Designing a minibinder against a pentapeptide repeat protein

The target is a pentapeptide repeat-containing protein from Cyanobacteriota.

Target sequence: MNIKEIHAGTLKQLAGADLQDEDLAGADLSRVNLAGANLTGASLTVAKLSGARLDGANLMGCDLSRADLRANFLGANLMQTNLSEADLRGSNLRGANLMQANLTRAVFTGAFLSGANLMGVNLSGVDLRGADLRGANLSNANLQHANLRQANLQGAVLTEANLESADLQDANLAGANAVGANLLCAELEGANLDGANLSGACVRGTRLDGKNEEGRGKNEEGRGKNEEGRGKNEEGSVTNGSPSFS

Starting binder sequence: MTKAERLIEHFVKNLSEDQKKESENFIKWIKEEAKKESPESIYDMLLVRLQDLSDEEDIKELEKHLKKVKKE

Structure prediction before any mutation:
Amino acid sequence: MNIKEIHAGTLKQLAGADLQDEDLAGADLSRVNLAGANLTGASLTVAKLSGARLDGANLMGCDLSRADLRANFLGANLMQTNLSEADLRGSNLRGANLMQANLTRAVFTGAFLSGANLMGVNLSGVDLRGADLRGANLSNANLQHANLRQANLQGAVLTEANLESADLQDANLAGANAVGANLLCAELEGANLDGANLSGACVRGTRLDGKNEEGRGKNEEGRGKNEEGRGKNEEGSVTNGSPSFS
Amino acid sequence: MTKAERLIEHFVKNLSEDQKKESENFIKWIKEEAKKESPESIYDMLLVRLQDLSDEEDIKELEKHLKKVKKE
């Protein structure tokens, strides 16, 4: 394998190549075919992979920090990767395995993450605006302060996920499984929650909190004691009174 | 119409109705990206999406058409 030609971007057909532990930092791999390549443990920091194919590639343990990863990772193994500060905008990550990845300050706007395995990952503060997360496994993920505006989370598995203070404005959560999720102070204006399972979820500080006065002014005598300026709200819950799950 | 916008228009024009529905959020998103990205960058992101939408024969045909728009 001629590493100099790879670095220069002159070697474009690398499907199935064995590049384990190679130093490819800063390489121009734009539009290179790396489908099924073995990149385990390689350094790809600040590499340019825009338009590249990495479908089915094994990138386990790669350093991809600050790389341009607007590329095809369909079904790729990205376990234990360093993706800090990577540009994943519009990337195809369908069915990719991202467990144990470092995603600090990665950018996922417009990314295609449907069916991706993100179980237990730390996505706190990550920019996921407009990402397609349909059916993604986000169970036990940390999404505190994540930006999920307009993200599609239809059917996503969010069991026990921490969404505290996440921005979910205009997100589609239809049919999502959010059993036991922490939505404390999440921004839910415009979010679609049709058919979402919120059993056991914490919804305090959201528009779903029963202390919000959604029904103010409609139901005065039957509402008990809530009048303007008197400050009593009925305790409301979006939980369905479901038994605890273990 | 900018070159980036022409690339997106050509991409959309060549999608089936099912593919347009599947790509609705992507199309909306890439149009916003076109306001700040080079035509080369937009082409690369369209190529990535195209590779996910179609079988290999359709991909090659559409890629050829997008390449023509990219050149002029």
């Amino acid at each position: 394998m001629n590493i100099k030609e790879i670095h220069a971007g002159t070697l474009k057909q690398l499907a199935g190549a064995d590049l384990q532990d190679e130093d490819l930092a800063g390489a121009d791999l734009s539009r290179v075919n790396l489908a099924g390549a073995n990149l385990t443990g390689a350094s790809l920091t600040v590499a340019k992979l825009s338009g590249a194919r990495l479908d089915g590639a094994n990138l386990m343990g790669c350093d991809l920090s600050r790389a341009d990863l607007r590329a095809n990772f369909l079904g790729a193994n990205l376990m234990q990767t360093n993706l800090s500060e990577a540009d994943l905008r519009g990337s195809n990550l369908r069915g990719a395995n991202l467990m144990q990845a470092n995603l600090t300050r990665a950018v996922f706007t417009g990314a295609f993450l449907s069916g991706a395995n993100l179980m237990g990952v730390n996505l706190s503060g990550v920019d996921l605006r407009g990402a397609d997360l349909r059916g993604a496994n986000l169970s036990n993920a940390n999404l505190q302060h994540a930006n999920l505006r307009q993200a599609n989370l239809q059917g996503a598995v969010l069991t026990e996920a921490n969404l505290e203070s996440a921005d979910l404005q205009d997100a589609n959560l239809a049919g999502a499984n959010a059993v036991g999720a922490n939505l404390l102070c999440a921004e839910l204006e415009g979010a679609n929650l049709d058919g979402a399972n919120l059993s056991g979820a914490c919804v305090r500080g959201t528009r779903l909190d029963g202390k919000n006065e959604e029904g103010r002014g409609k139901n005065e005598e039957g509402r008990g004691k809530n009048e303007e300026g008197r400050g009593k709200n009925e305790e409301g819950s979006v939980t369905n009174g479901s038994p605890s799950f273990s | 119409m900018t070159k980036a916008e022409r690339l997106i228009e050509h991409f959309v024009k060549n999608l089936s109705e099912d593919q347009k529905k599947e790509s609705e959020n992507f199309i909306k998103w890439i149009k916003e990206e076109a306001k700040k990205e080079s035509p080369e960058s937009i082409y690369d992101m369209l190529l990535v999406r195209l590779q996910d939408l179609s079988d290999e024969e359709d991909i090659k045909e559409l890629e050829k058409h997008l390449k023509k728009v990219k050149k002029e």

Every structure and outcome here reflects a computed view of the interface, not a laboratory measurement.

The first mutant has methionine in place of the binder's Trp29 and isoleucine in place of His65. Predicted binding is enhanced, and this becomes the running best. On helix 2, Trp29 lies against the target's Arg89, Gly90, Thr109 and Gly110, of which methionine keeps Arg89 and Thr109. The slimmer side chain may let the helix settle closer, since the binder's Asn25 now hydrogen-bonds to the backbone of target Gly130 and its Phe26 reaches target Gly90. Position 65, on helix 4, makes no lasting contact but could contribute indirectly.

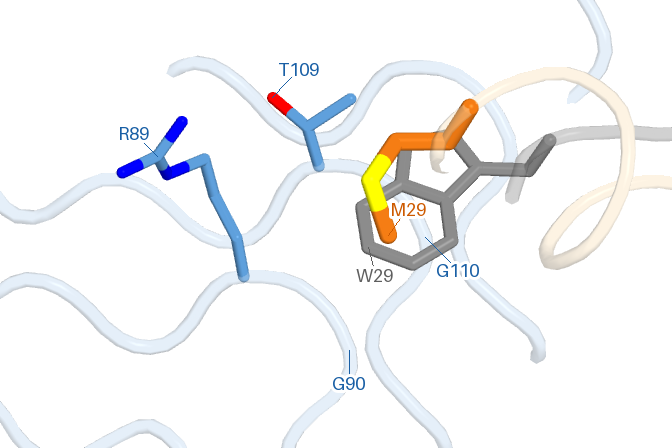
Methionine in place of Trp29, with the old side chain gray, the new one orange, and target Arg89, Gly90, Thr109 and Gly110 blue. Only one of the repeated predictions is pictured each time, with dashes for its possible hydrogen bonds; only those that persist from model to model count as bonds in the text.

Two changes are made to the binder's helix 3: lysine in place of Arg49 and asparagine in place of Asp52. The predicted outcome is a steep decline. Lysine still rests on target Phe112. Asparagine hydrogen-bonds to target Asn92 and Arg94 but, being neutral, gives up the salt bridge to Arg94, a plausible cost. Helix 2 also loses contacts, including its salt bridge to target Arg134.

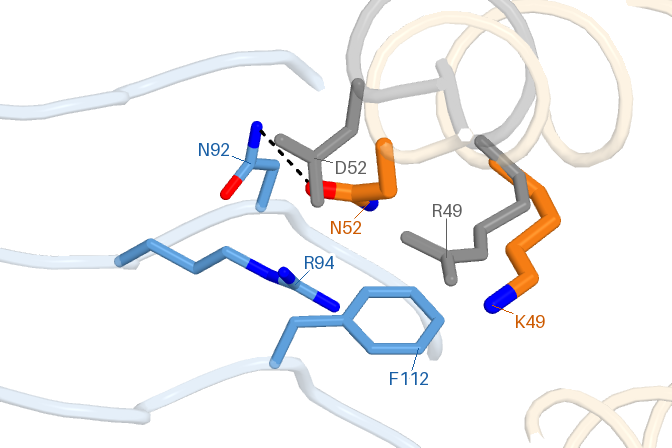
Asparagine in place of Asp52 and lysine in place of Arg49, with target Asn92, Arg94 and Phe112.

Phenylalanine in place of Tyr43, with leucine in place of Asp58, is predicted to make a tighter binder, and both are carried forward. Either ring at position 43, on helix 3, lies against target Arg31, so that contact does not need the hydroxyl. Position 58, on helix 4, has no stable contact with the target. The binder's Lys70 no longer sits near Arg31, which may relieve repulsion between positive charges.

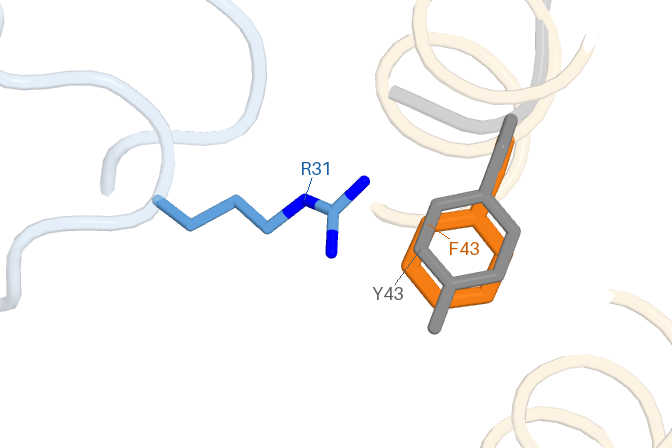
Phenylalanine in place of Tyr43, beside target Arg31.

Phenylalanine in place of Met45 and methionine in place of Gln51 leave the modelled hold on the target about as it was, so the running best stands. These helix 3 positions keep their respective target partners, Arg70 and Arg53, and the new ring also reaches target Arg89. That gain may be offset by the loss of the salt bridge between binder Glu37 and target Arg70.

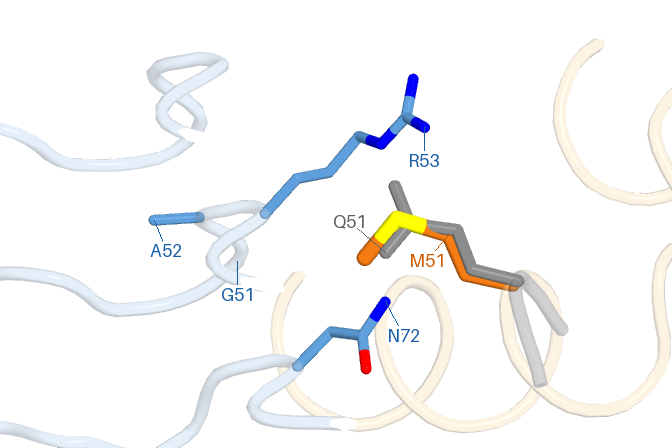
Methionine in place of Gln51, with target Gly51, Ala52, Arg53 and Asn72.

A mutant with aspartate in place of Glu22 and glycine in place of Asn25 outperforms the running best in the prediction and replaces it. The shorter acid keeps helix 2's salt bridge to target Arg134. Glycine gives up asparagine's hydrogen bonds to target Gly130 and Gln150 and only grazes the surface. The contacts do not explain the improvement.

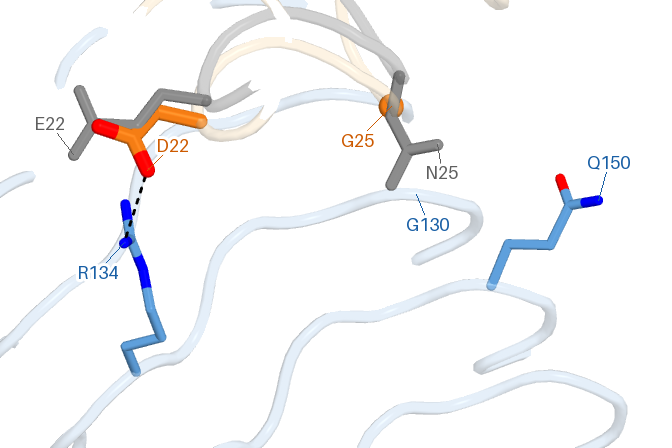
Aspartate in place of Glu22 and glycine in place of Asn25, with target Gly130, Arg134 and Gln150.

Here lysine in place of Glu37 and serine in place of Leu47 are examined. Predicted binding is greatly diminished. From a binder loop, Glu37 forms salt bridges with target Arg70 and Arg89, whereas lysine brings a positive charge near both and probably repels them. On helix 3, the small serine also loses leucine's contact with target Arg31, so the cost may be shared.

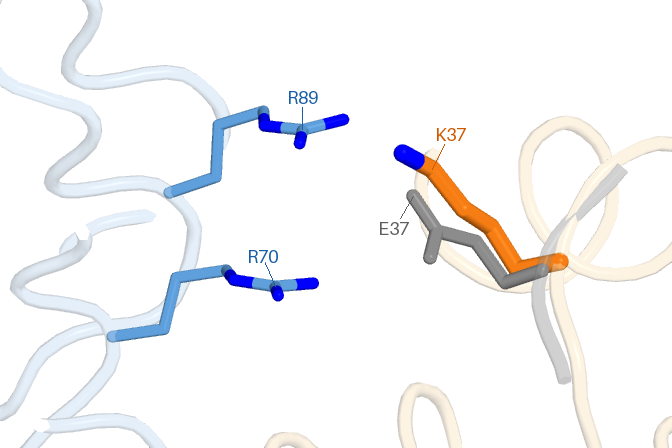
Lysine in place of Glu37, with target Arg70 and Arg89.

The binder next receives serine in place of Asp44 and proline in place of Asp52. The result is a large decline in computed binding. Asp44 fits against target Arg31, Ser50 and Gly51, with a salt bridge to the arginine and a hydrogen bond to the serine, but its replacement hardly reaches them. Proline loses the hydrogen bond to target Asn92 and the salt bridge to target Arg94. Lacking a backbone amide hydrogen, it may also distort helix 3.

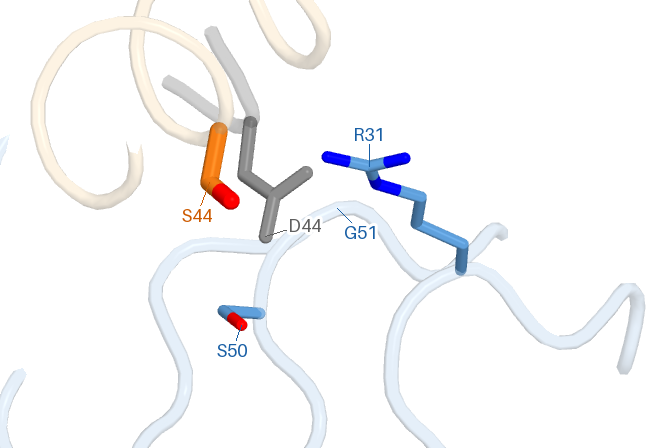
Serine in place of Asp44, with target Arg31, Ser50 and Gly51.

Asparagine in place of Asp44, with glutamate in place of Asp52, is expected to make a looser binder. Asparagine is close to aspartate in shape and hydrogen-bonds to target Arg31 and Ser50, but it cannot form the salt bridge. Glutamate keeps the polar links to target Asn92 and Arg94, though it no longer nestles against Asn92. Lost charge at one position or extra length at the other could be responsible.

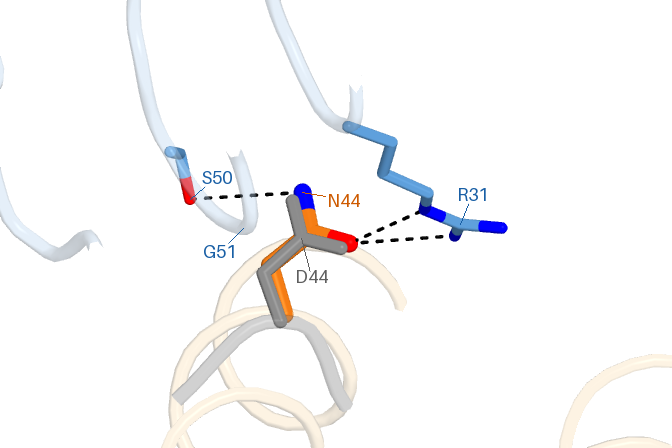
Asparagine in place of Asp44, with target Arg31, Ser50 and Gly51.

Glutamate in place of Asp22 and tyrosine in place of Phe43 leave the predicted hold essentially unchanged, and neither is kept. Both restore starting residues. Tyrosine still lies on target Arg31, while glutamate now only brushes target Arg134. The salt bridge there therefore seems dispensable. The earlier gains may owe something to the binder's Leu58 and Gly25, although neither is tested alone.

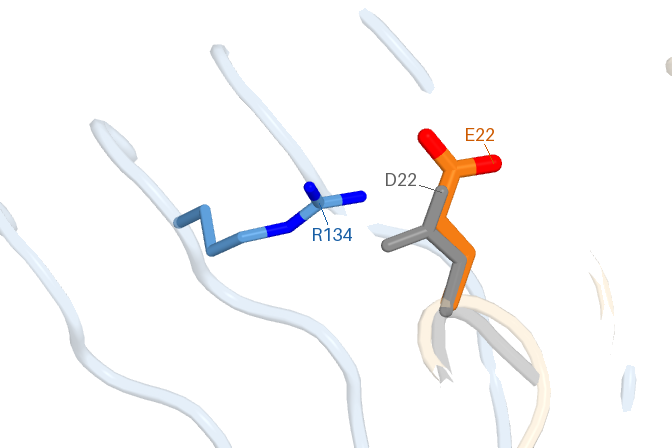
Glutamate in place of Asp22, beside target Arg134.

A mutant with glutamine in place of Asp22 and tyrosine in place of Val48 falls far below the running best in predicted binding. It cannot be placed reliably on the target, so its contacts are unknown. In the running best, Val48 on helix 3 sits against target Gly51, Ala71 and Asn72, where a large aromatic ring may not fit. Glutamine also removes the charge that pairs with target Arg134.

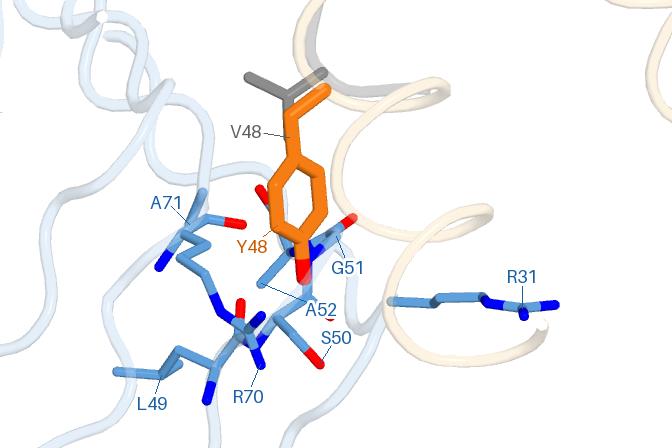
Tyrosine in place of Val48, laid onto the running best's pose, with target residues including Ser50, Gly51, Arg70 and Ala71.

Now consider leucine in place of Glu37 and methionine in place of Val48. Modelled binding is sharply diminished. Leucine cannot form the salt bridges to target Arg70 and Arg89, and the binder's Ser41 loses its hydrogen bond to Arg70 as well. Methionine keeps target Ala71 but trades Gly51 and Asn72 for Arg70, Gly90 and Ser91. Both the missing acid and the longer side chain at position 48 may disturb the fit.

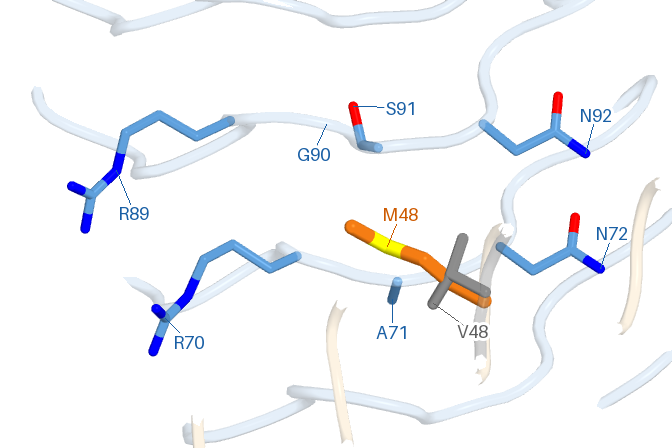
Methionine in place of Val48, with target residues including Arg70, Ala71, Asn72, Gly90 and Ser91.

Another mutant puts tyrosine in place of both Arg49 and Leu66. The outcome is a decline in predicted binding. Tyr49 rests on target Phe112 as arginine does, and position 66, on helix 4, stays at the fringe of target Arg31. The binder's Asp52 loses its close fit against target Asn92, but otherwise the contacts offer little explanation.

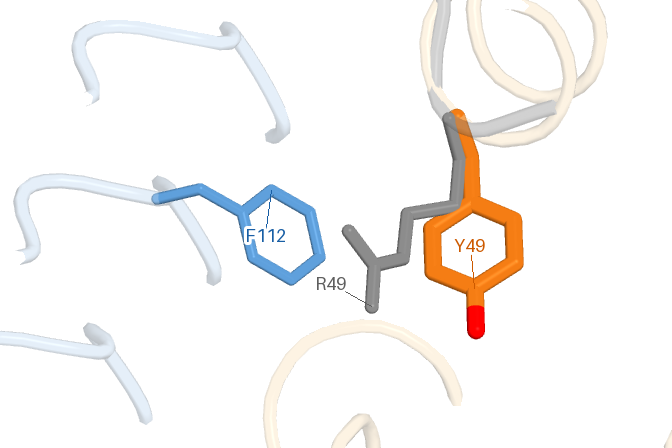
Tyrosine in place of Arg49, beside target Phe112.

Proline in place of Ser23, with phenylalanine in place of Arg49, is predicted to make a much looser binder. The contacts look alike before and after, with position 23 skimming target Phe112 and position 49 lying against it. Proline may disrupt helix 2, and phenylalanine cannot supply the attraction that a positive side chain has for an aromatic face. Both reasons are inferences from general chemistry.

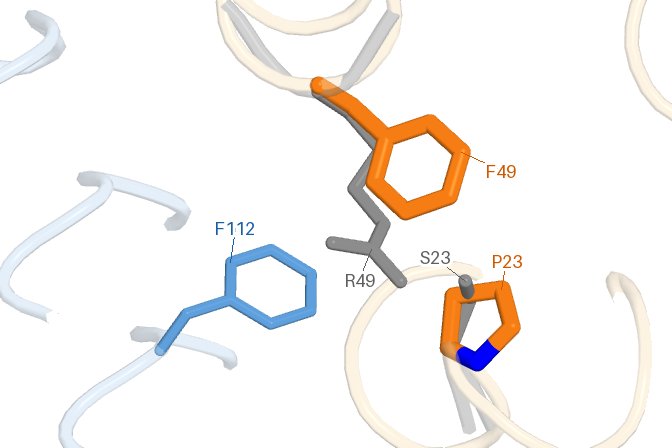
Phenylalanine in place of Arg49 and proline in place of Ser23, with target Phe112.

Glutamine in place of Asp44 and asparagine in place of Gln51 leave the computed hold looser. Gln44 touches target Arg31 and Ser50 without the salt bridge or hydrogen bond, and the shorter Asn51 loses contact with target Arg53. The effect seems to spread, as binder Glu37 loses its bridge to target Arg70 and binder Val48 slips off target Gly51 and Asn72.

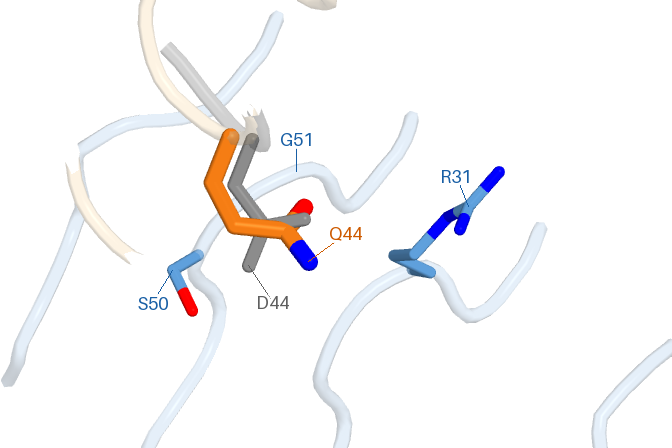
Glutamine in place of Asp44, with target Arg31, Ser50 and Gly51.

A mutant with glycine in place of Ser41 and glutamate in place of Asp44 is predicted to underperform the running best. Glycine removes the hydrogen bond to target Arg70 and may make helix 3 more flexible. Glutamate retains the negative charge and the hydrogen bond to target Ser50, yet loses the salt bridge to target Arg31 and the contact with target Gly51. This suggests that length matters here as well as charge.

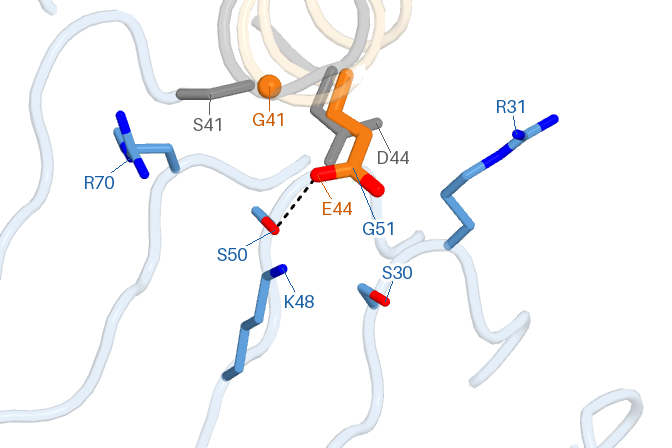
Glutamate in place of Asp44 and glycine in place of Ser41, with target residues including Arg31, Ser50, Gly51 and Arg70.

Here asparagine in place of Asp44 is examined with lysine in place of Arg49. Predicted binding is greatly diminished. Asparagine again offers target Arg31 a hydrogen bond instead of a salt bridge. Lysine keeps the charge and the contact with target Phe112, but lacks arginine's flat guanidinium group, which may suit the ring better. Each substitution also appears in an earlier mutant that falls short, but neither is isolated.

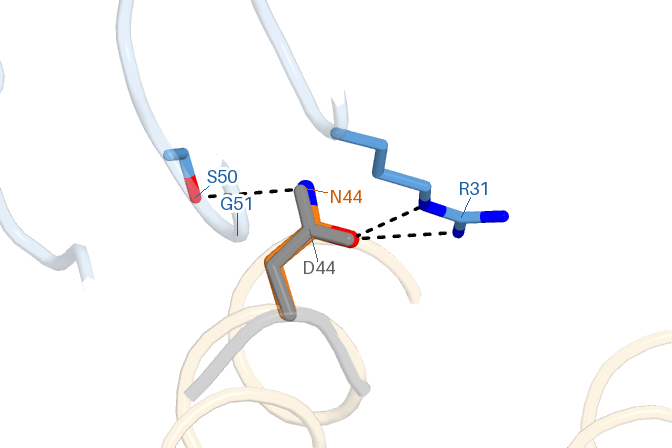
Asparagine in place of Asp44, beside target Arg31, Ser50 and Gly51.

The best design overall is the fifth mutant, which differs from the start by Asp22, Gly25, Met29, Phe43, Leu58 and Ile65. It is predicted to bind far better than the starting design, and its interface is modelled with confidence.

Final binder sequence: MTKAERLIEHFVKNLSEDQKKDSEGFIKMIKEEAKKESPESIFDMLLVRLQDLSDEELIKELEKILKKVKKE

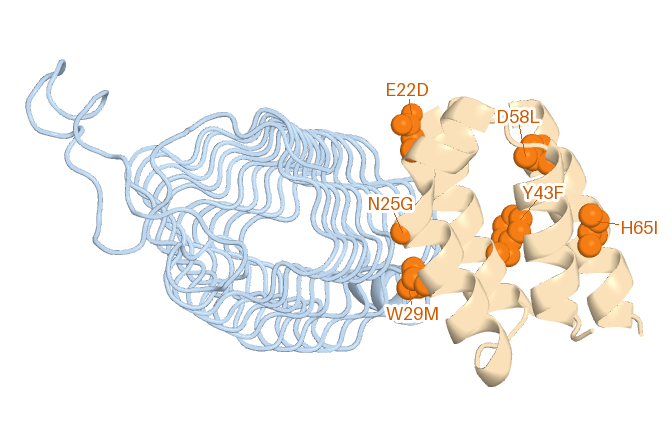
The whole final complex, with the target pale blue, the binder pale orange and the side chains that differ from the start as orange spheres.

The predictions favor a binder that meets this arginine-rich surface with well-placed acids. The binder's Glu37 pairs with target Arg70 and Arg89, its Asp44 with target Arg31 and Ser50, and its Asp52 with target Asn92 and Arg94. Binder Glu33 adds a salt bridge to target Arg89, and binder Ser41 a hydrogen bond to target Arg70. Along helix 3, the predictions favor a compact valine at 48 and arginine at 49, against target Phe112, supported by Met45, Leu47 and Gln51. Position 43 appears to accept phenylalanine or tyrosine, and position 22 either acid. On helix 2, the smaller Gly25 and Met29 both accompany predicted gains.

Because the substitutions come in pairs, each lesson about a single position is an inference. With that caution, the predictions argue against neutralizing or reversing the charges at binder positions 37, 44 and 52, lengthening Asp44, enlarging Val48, replacing Arg49 with lysine or an aromatic residue, and putting proline into the helices that face the target.